Side-chain recognition between a minibinder and a GrpB family protein

The target was a GrpB family protein from Xanthomonadaceae, or possibly one domain of it. Its site comprised a helical face, an adjacent loop and a recess lined partly by β-strands. The binder was a three-helix, 78-residue miniprotein with a C-terminal tail. All structures and binding effects were computed, and none was measured.

Target sequence: MQPGELGAESVEQFVRRYSRVRAPTLDLNLRSGCDPTWPQAFDDEKQRLLAALAGEDVAGVEHIGSTSIPQMASKDILDIVVAMREPAAIERAAATLAGLGYRAHGESPIDAGFSWHWRIGPDGGRSFVVHTCAADNPRFAEVRNFRDFLRAFPHERQRYVELKRELAAVPGQTWLEYSALKKILVVRITARANAWRAAGGGV

Starting binder sequence: MDREEKEILAAFALLVAEYVVEDDVSEDEAVDSVFDAYEDLLEGFSKKQKKRIKKKLKKKYKKIKKAYKDGGFPFDSF

Backbone model:
């Protein structure tokens, strides 16, 4: 992408590309149920990541977020967390991930302690978001608790899908507003998931 | 800041970034508008907690605005 093109295109123009600014309805293209290719797509990307990070002390590479949960309506965005035992490895990971086609976005503006890396898959419709973090960052456990909790409780995942759809149906809804309010839902579910895990859930 | 304050801060920073970008308003106007429009999300927060969130929003939304200018960032992750 050339610098002059981004300079001429405002943030407002970018938002409009991904959402219908000032439209009465936002189309979020939520899929019904699970795409059966998500587990294999994660496995393939996990192998790419492990091979590229073979010299690093990696504590885990985990499929997280909605695409890791069966029967969860979701956008085609695969979230992956890579937990690293050495903080210096997080800095080195940006260059490694760039070699795999990821664009680094630095420290996440909305998930403290995560560094975000993003790429579009080969068909142009699927995205991969890699979150790198320290292995002892509490968010590493929390994103797994969120996943495991929703895997274990069909009622909770059904409720989450319904709330996402209600948020998407708000007249005049934008990408940033939807994302912000969805973040609140995720925080609330994560609190329940953490309590469940602390009480021995999933053991 | 406790966990809930941090998460409200992140959510509100997304909304402030939108208002600044979309409505060409000052950051102070955007912050006030978000607090007014989404006051129900602040139920249970003290005046001190709300003041702290407002103060930190000005830094946080700038990070989001910067990430947005870098293009293609999927804020709908999870």

Initially, binder helix 1 lay along the target helix spanning Trp175 to Val187 and touched the loop bearing Ile110 and Asp111. Helices 2 and 3 flanked it, and the tail reached past target Trp116 toward Asp79 and Tyr160. Each candidate was made from the best design so far, the incumbent, and compared with it. All edits refer to the binder.

1. The first edit was p.Glu18Asn, in helix 1. The glutamate had hydrogen-bonded to target Thr174 and touched Leu176, close to the likewise negative Glu177. Owing to this edit, the complex was predicted to strengthen greatly, and the candidate became the incumbent. The asparagine kept the hydrogen bond and rested against target Leu176 and Glu177. A neutral amide probably relieved the repulsion while preserving the polar partnership.

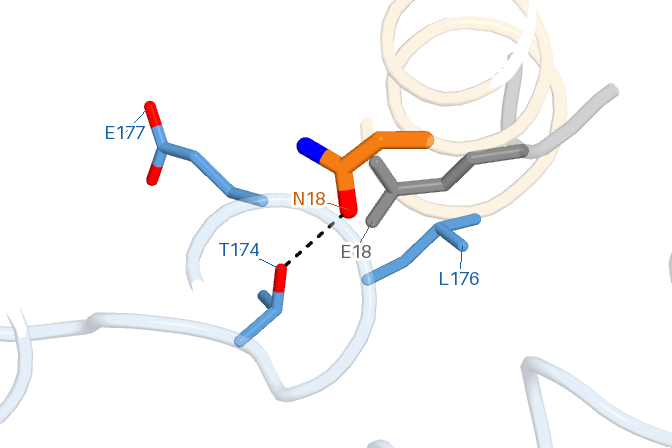
The p.Glu18Asn edit beside target Thr174, Leu176 and Glu177, with the old side chain gray, the new one orange and target residues blue. These views use one predicted model apiece and draw its polar contacts as dashes; the text counts only contacts that most of the models share.

2. In helix 2, p.Leu41Ala shortened a side chain that lay against target Ile184. Introduced into the incumbent, it produced a predicted loss in binding and was dropped. Alanine still reached target Ile184, but its methyl group presumably buried less nonpolar surface.

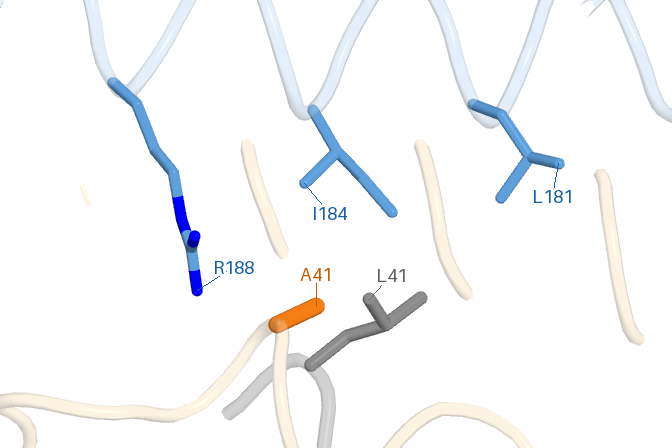
The p.Leu41Ala edit with target Leu181, Ile184 and Arg188.

3. The next candidate carried p.Glu7Trp + p.Ala11Trp + p.Leu41Trp. In helix 1, Glu7 had formed salt bridges with target Arg139 and Lys183, while Ala11 touched Lys183 and Ile184; Leu41 also met Ile184. The computed binding outlook was strongly negative, and the incumbent stayed. No reliable arrangement of the complex emerged. The indole rings may have overcrowded the helical face, although none could be blamed individually.

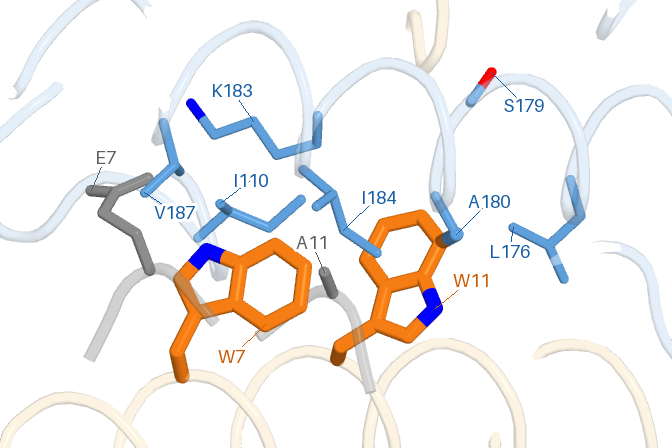
The p.Glu7Trp and p.Ala11Trp edits near target Ile110, Ala180, Lys183, Ile184 and Val187.

4. The single edit p.Glu7Gln replaced the same glutamate, whose salt bridges came with proximity to acidic target Asp111. The edit boosted predicted affinity and was carried forward. Glutamine hydrogen-bonded to target Asp111 and Lys183 and kept contact with Val187. Because an amide both donates and accepts hydrogen bonds, it probably suited these mixed charges better than a carboxylate did.

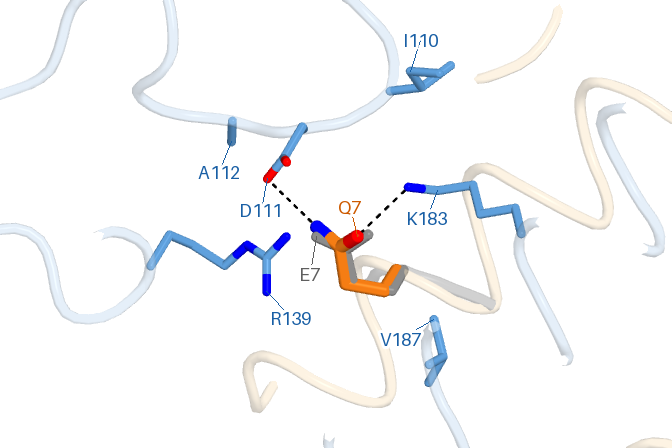
The p.Glu7Gln edit among target Asp111, Arg139, Lys183 and Val187.

5. With p.Leu15Phe, a ring replaced a helix 1 leucine seated against target Glu177, Ala180 and Leu181. The modelled complex weakened sharply, and leucine was retained. The candidate could not be placed on the target with any certainty, suggesting that the rigid ring did not fit the leucine's space.

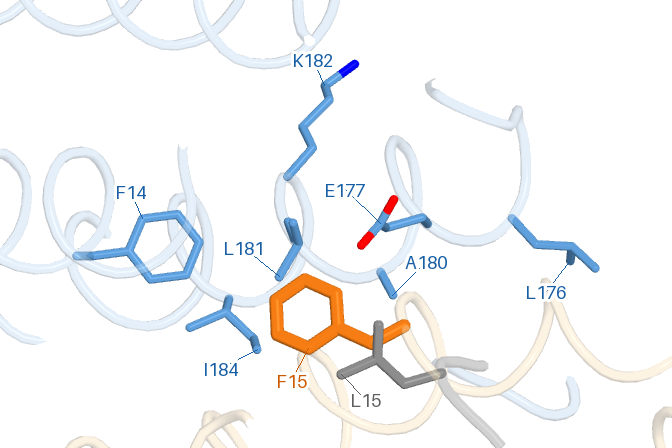
The p.Leu15Phe variant laid onto the earlier design's pose, with target Glu177, Ala180, Leu181 and Ile184.

6. The edit p.Lys6Phe altered a helix 1 residue with no consistent target contact. In the incumbent's background it produced a computed loss in binding and was rejected. Phenylalanine reached target Asp111 and Ala112, and contacts elsewhere were reshuffled, with binder Asn18 leaving Glu177 and binder Leu41 losing a backbone hydrogen bond to Arg188. A nonpolar ring beside a carboxylate may have offered little compensation.

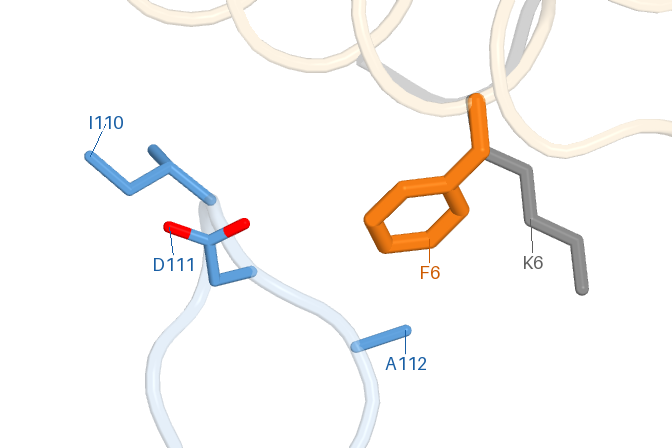
The p.Lys6Phe edit beside target Ile110, Asp111 and Ala112.

7. In p.Ala10Ile + p.Leu41Phe + p.Gly71Asn, the edits were widely spaced. Ala10 in helix 1 had touched target Ile110, Leu41 now lay against target Phe14 and Tyr18, and Gly71 in the tail made a backbone hydrogen bond to His105. The predicted outlook for binding was markedly negative, and none was kept. Isoleucine still met target Ile110, phenylalanine contacted Leu181 and Ile184, and asparagine touched His105 without the hydrogen bond. Binder Leu14 also lost Ile110. Added bulk was a plausible cause, but the effects could not be separated.

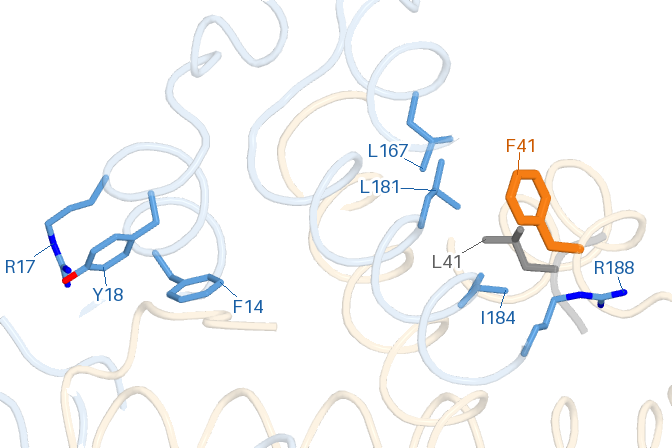
The p.Leu41Phe edit with target Phe14, Tyr18, Leu181, Ile184 and Arg188.

8. The isomeric edit p.Leu14Ile concerned a helix 1 residue between target Ile110 and Ala180. It severely compromised predicted affinity and was discarded. Isoleucine kept those neighbours and added Leu176, but binder Gln7 lost its hydrogen bond to target Lys183, and other contacts lapsed. Branching next to the backbone may have disturbed the seating of the helix.

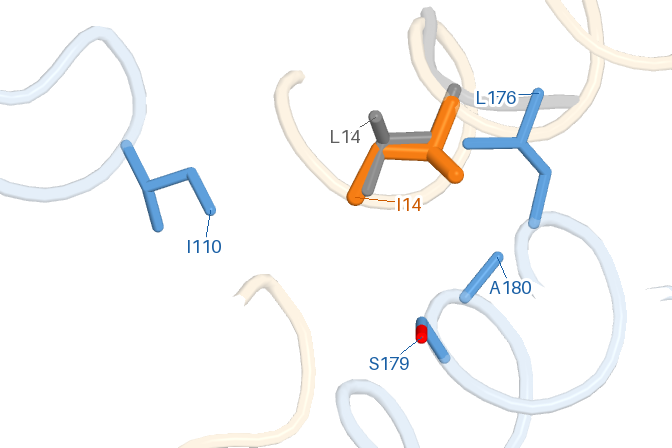
The p.Leu14Ile edit among target Ile110, Leu176, Ser179 and Ala180.

9. Next, p.Ala10Leu enlarged the alanine facing target Ile110. Owing to this edit, the complex was expected to weaken greatly, so alanine stayed. No dependable binding geometry was found. Together with the earlier candidate containing isoleucine here, this suggested little room beyond a methyl group.

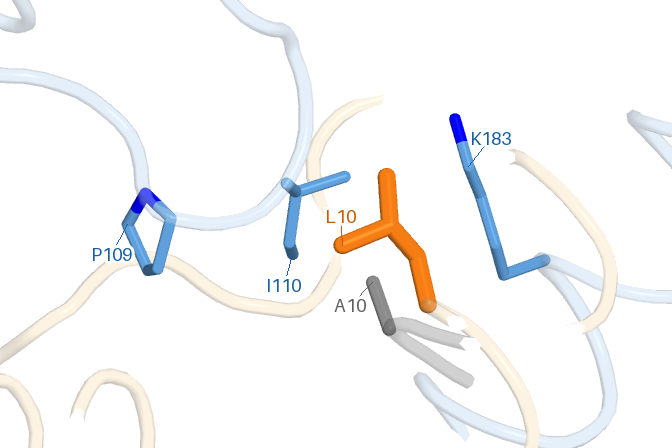
The p.Ala10Leu edit near target Pro109, Ile110 and Lys183.

10. The combination p.Leu14Met + p.Phe73Pro + p.Pro74Gly changed helix 1 and the tail. Leu14 had contacted target Ile110 and Ala180, Phe73 only grazed Trp116, and Pro74 rested on it. Introduced into the incumbent, these edits produced a predicted gain in binding, and all were adopted. Methionine added target Ser179 to the leucine's contacts. Pro73 nestled against target His105, Trp116, Trp118 and Val129, while Gly74 made only glancing contact. An unbranched chain at 14 and a proline against aromatic rings were both plausible contributors, but neither was tested alone.

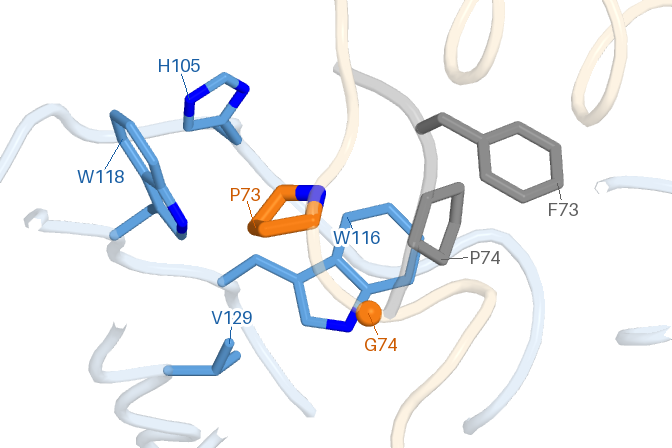
The p.Phe73Pro and p.Pro74Gly edits with target His105, Trp116, Trp118 and Val129, the old binder laid onto the new pose.

11. Further along the tail, p.Phe75Leu replaced a ring touching target Ile110, Trp116 and Trp175. The computed binding outlook was neutral, and the incumbent remained. Leucine met the same residues, implying that nonpolar bulk mattered more here than aromaticity.

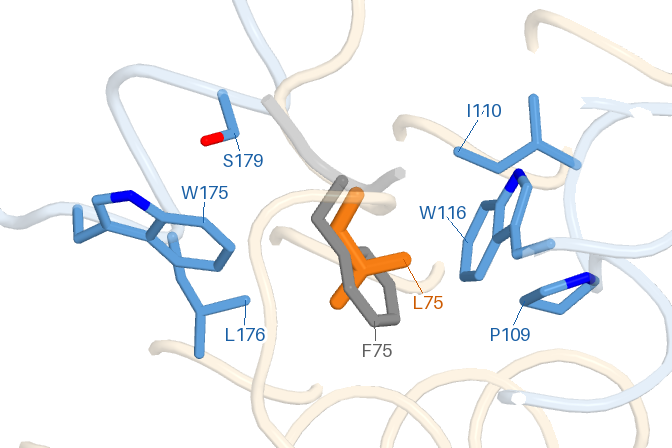
The p.Phe75Leu edit among target Ile110, Trp116 and Trp175.

12. The following candidate carried p.Gln49Ile + p.Gly71Asp + p.Gly74Leu. Gln49 in helix 3 had no regular target partner, the Gly71 backbone bonded to target His105, and Gly74 brushed Ile110 and Trp116. The edits left predicted affinity about the same and were not adopted. Ile49 stayed out of the interface, Asp71 hydrogen-bonded to His105, and Leu74 covered target His105, Trp116, Trp118 and Val129. Binder Pro73 lost His105 and Trp116, so one nonpolar group had apparently taken over from another.

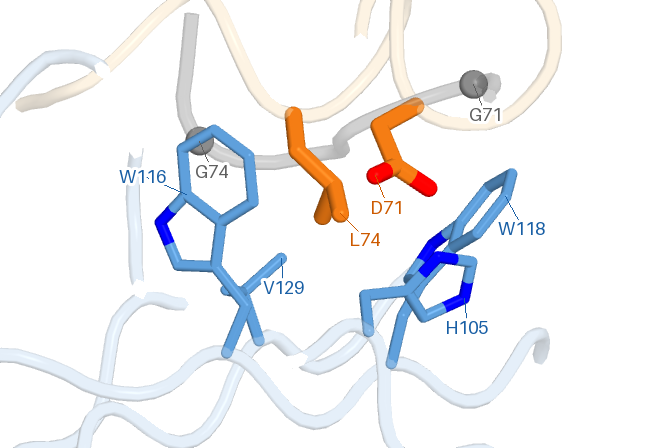
The p.Gly74Leu and p.Gly71Asp edits with target His105, Trp116, Trp118 and Val129.

13. In the loop after helix 2, p.Phe45Ile altered a residue touching target Leu6. The modelled complex stayed about as strong as before, and the incumbent was unchanged. Isoleucine had no lasting target contact, suggesting that this peripheral interaction contributed little.

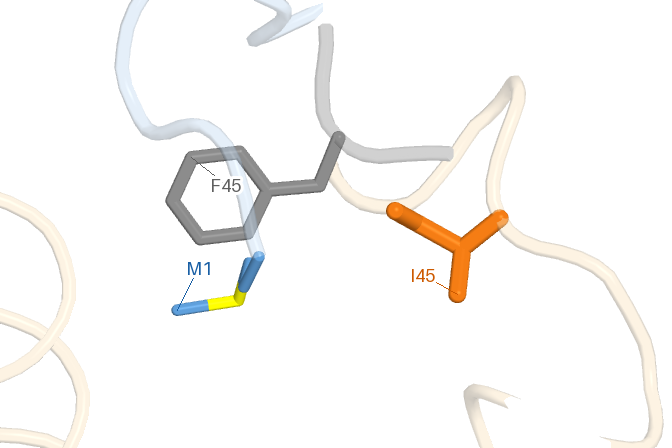
The p.Phe45Ile edit with target Met1, the old binder laid onto the new pose.

14. The set p.Tyr38Phe + p.Asp40Thr + p.Ser77Phe replaced polar groups. In helix 2, Tyr38 had hydrogen-bonded to target Glu177 while touching Phe14 and Leu181, and Asp40 paired with Arg17. In the tail, Ser77 hydrogen-bonded to target Asp79 and His131. Applied to the incumbent, the set produced a predicted loss in binding and was rejected. Phe38 lay against target Phe14, Tyr18 and Ile184, Thr40 disengaged, and Phe77 met Trp116, Val129 and His131. The new contacts seemingly failed to repay the lost polar bonds, though no single edit could be held responsible.

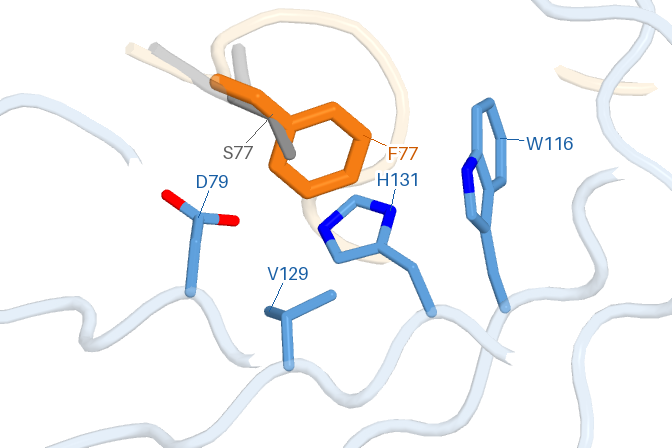
The p.Ser77Phe edit with target Asp79, Trp116, Val129 and His131.

15. Another set, p.Tyr38Gly + p.Lys60Arg + p.Asp76Thr, again involved the tyrosine bonded to target Glu177. Lys60 in helix 3 had hydrogen-bonded to the backbone of target Pro109, and Asp76 in the tail formed salt bridges with Lys75 and Lys182. The predicted binding outlook was negative, and the incumbent stood. The binder shifted position, Gly38 and Arg60 scarcely reached the target, and Thr76 hydrogen-bonded to Ser179 instead of the lysines. Binder Pro73 also lost much of its seat. Any of these losses could have contributed.

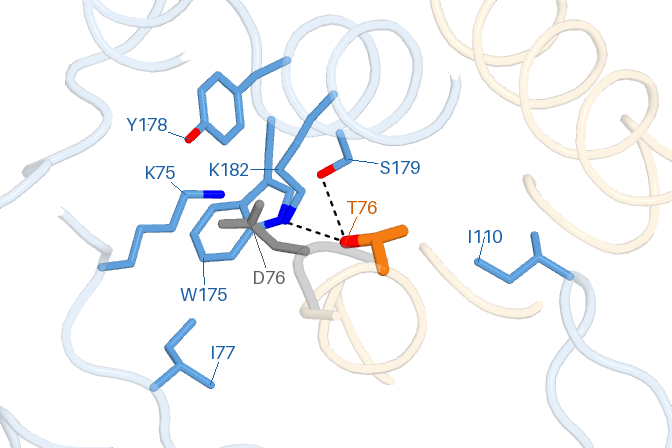
The p.Asp76Thr edit with target Lys75, Trp175, Ser179 and Lys182.

16. Back in helix 1, p.Ala11Leu enlarged a residue touching target Lys183 and Ile184. The edit heavily compromised computed affinity and was dropped. Leucine contacted target Ala180 and Ile184, but the binder moved, and its Gln7 lost the hydrogen bond to Asp111. As with the candidate containing tryptophan here, a large side chain probably prevented the helices from approaching closely.

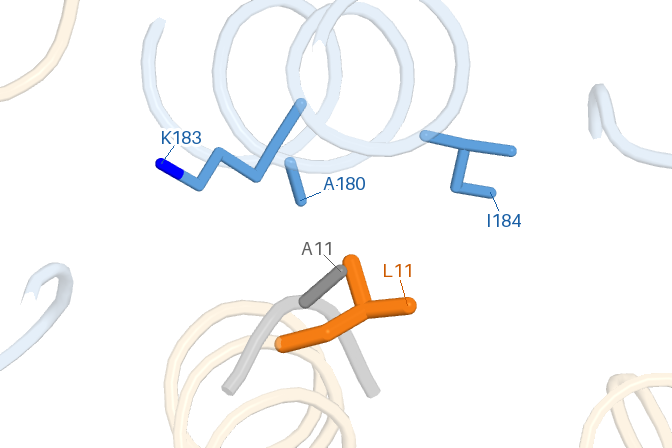
The p.Ala11Leu edit against target Ala180, Lys183 and Ile184.

17. The edit p.Asp40Met replaced the helix 2 aspartate paired with target Arg17. The complex was predicted to hold about as well as before, and the edit was not kept. Methionine leaned on target Phe14 instead. Either the salt bridge was worth little or the nonpolar contact offset its loss.

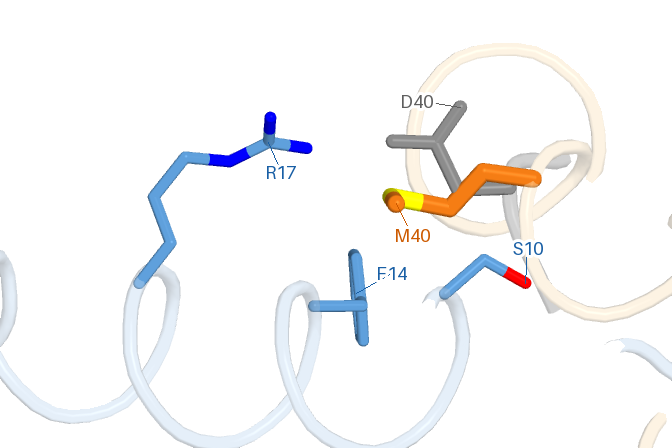
The p.Asp40Met edit near target Ser10, Phe14 and Arg17.

18. In helix 3, p.Tyr68Arg exchanged a ring lying against target Trp175 and Leu176. Introduced into the incumbent, it produced a predicted loss in binding, and tyrosine was retained. Arginine touched the same residues, while binder Pro73 lost target Trp116 and binder Ser77 lost its bond to His131. A flexible, charged chain probably suited this nonpolar patch less well.

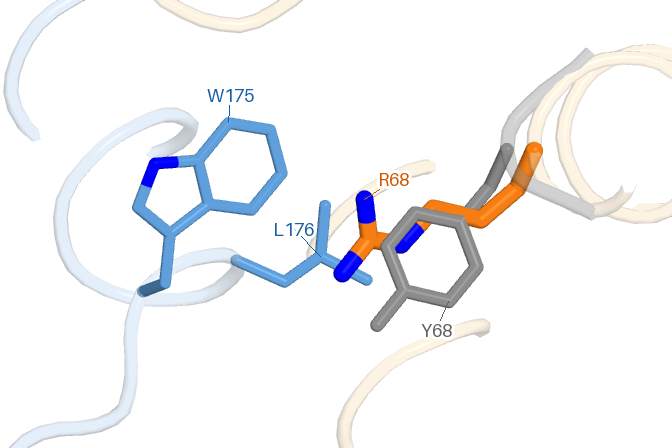
The p.Tyr68Arg edit against target Trp175 and Leu176.

The best design overall was candidate 10, carrying p.Glu7Gln + p.Leu14Met + p.Glu18Asn + p.Phe73Pro + p.Pro74Gly. It was predicted to bind far better than the starting design, with a confidently modelled interface.

Final binder sequence: MDREEKQILAAFAMLVANYVVEDDVSEDEAVDSVFDAYEDLLEGFSKKQKKRIKKKLKKKYKKIKKAYKDGGPGFDSF

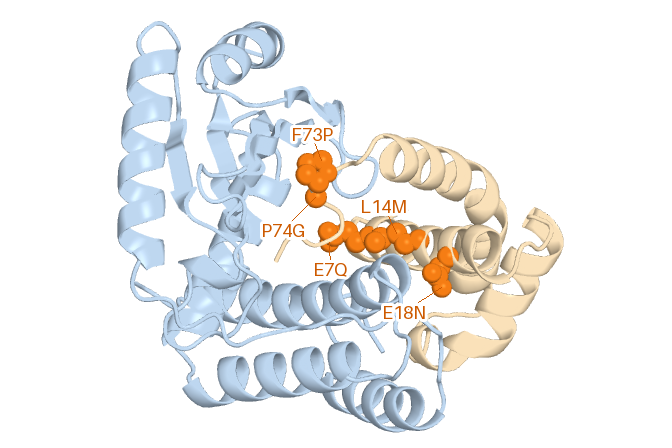
The whole final complex, with the target pale blue, the binder pale orange and side chains that differ from the start as orange spheres.

Against this target, the predictions favored a closely seated helix 1 with neutral amides near the target's acids: binder Gln7 by Asp111 and Asn18 by Glu177. Between them, they favored alanine at 10 and 11, leucine at 15, and methionine or leucine over isoleucine at 14. Binder Leu41 and Tyr68 supplied nonpolar support on either side.

In the tail, the predictions favored a nonpolar group at 73 or 74 against target Trp116 and Trp118, and accepted phenylalanine or leucine at 75. Binder Tyr38, Lys60, Asp76 and Ser77 appeared worth keeping for their polar bonds, although they were changed only in combinations. Binder Phe78 reached deep into the recess but was never varied, while positions 40 and 45 tolerated substitution. The predictions chiefly disfavored acids facing the target's acids and extra bulk along helix 1, even where it added contacts.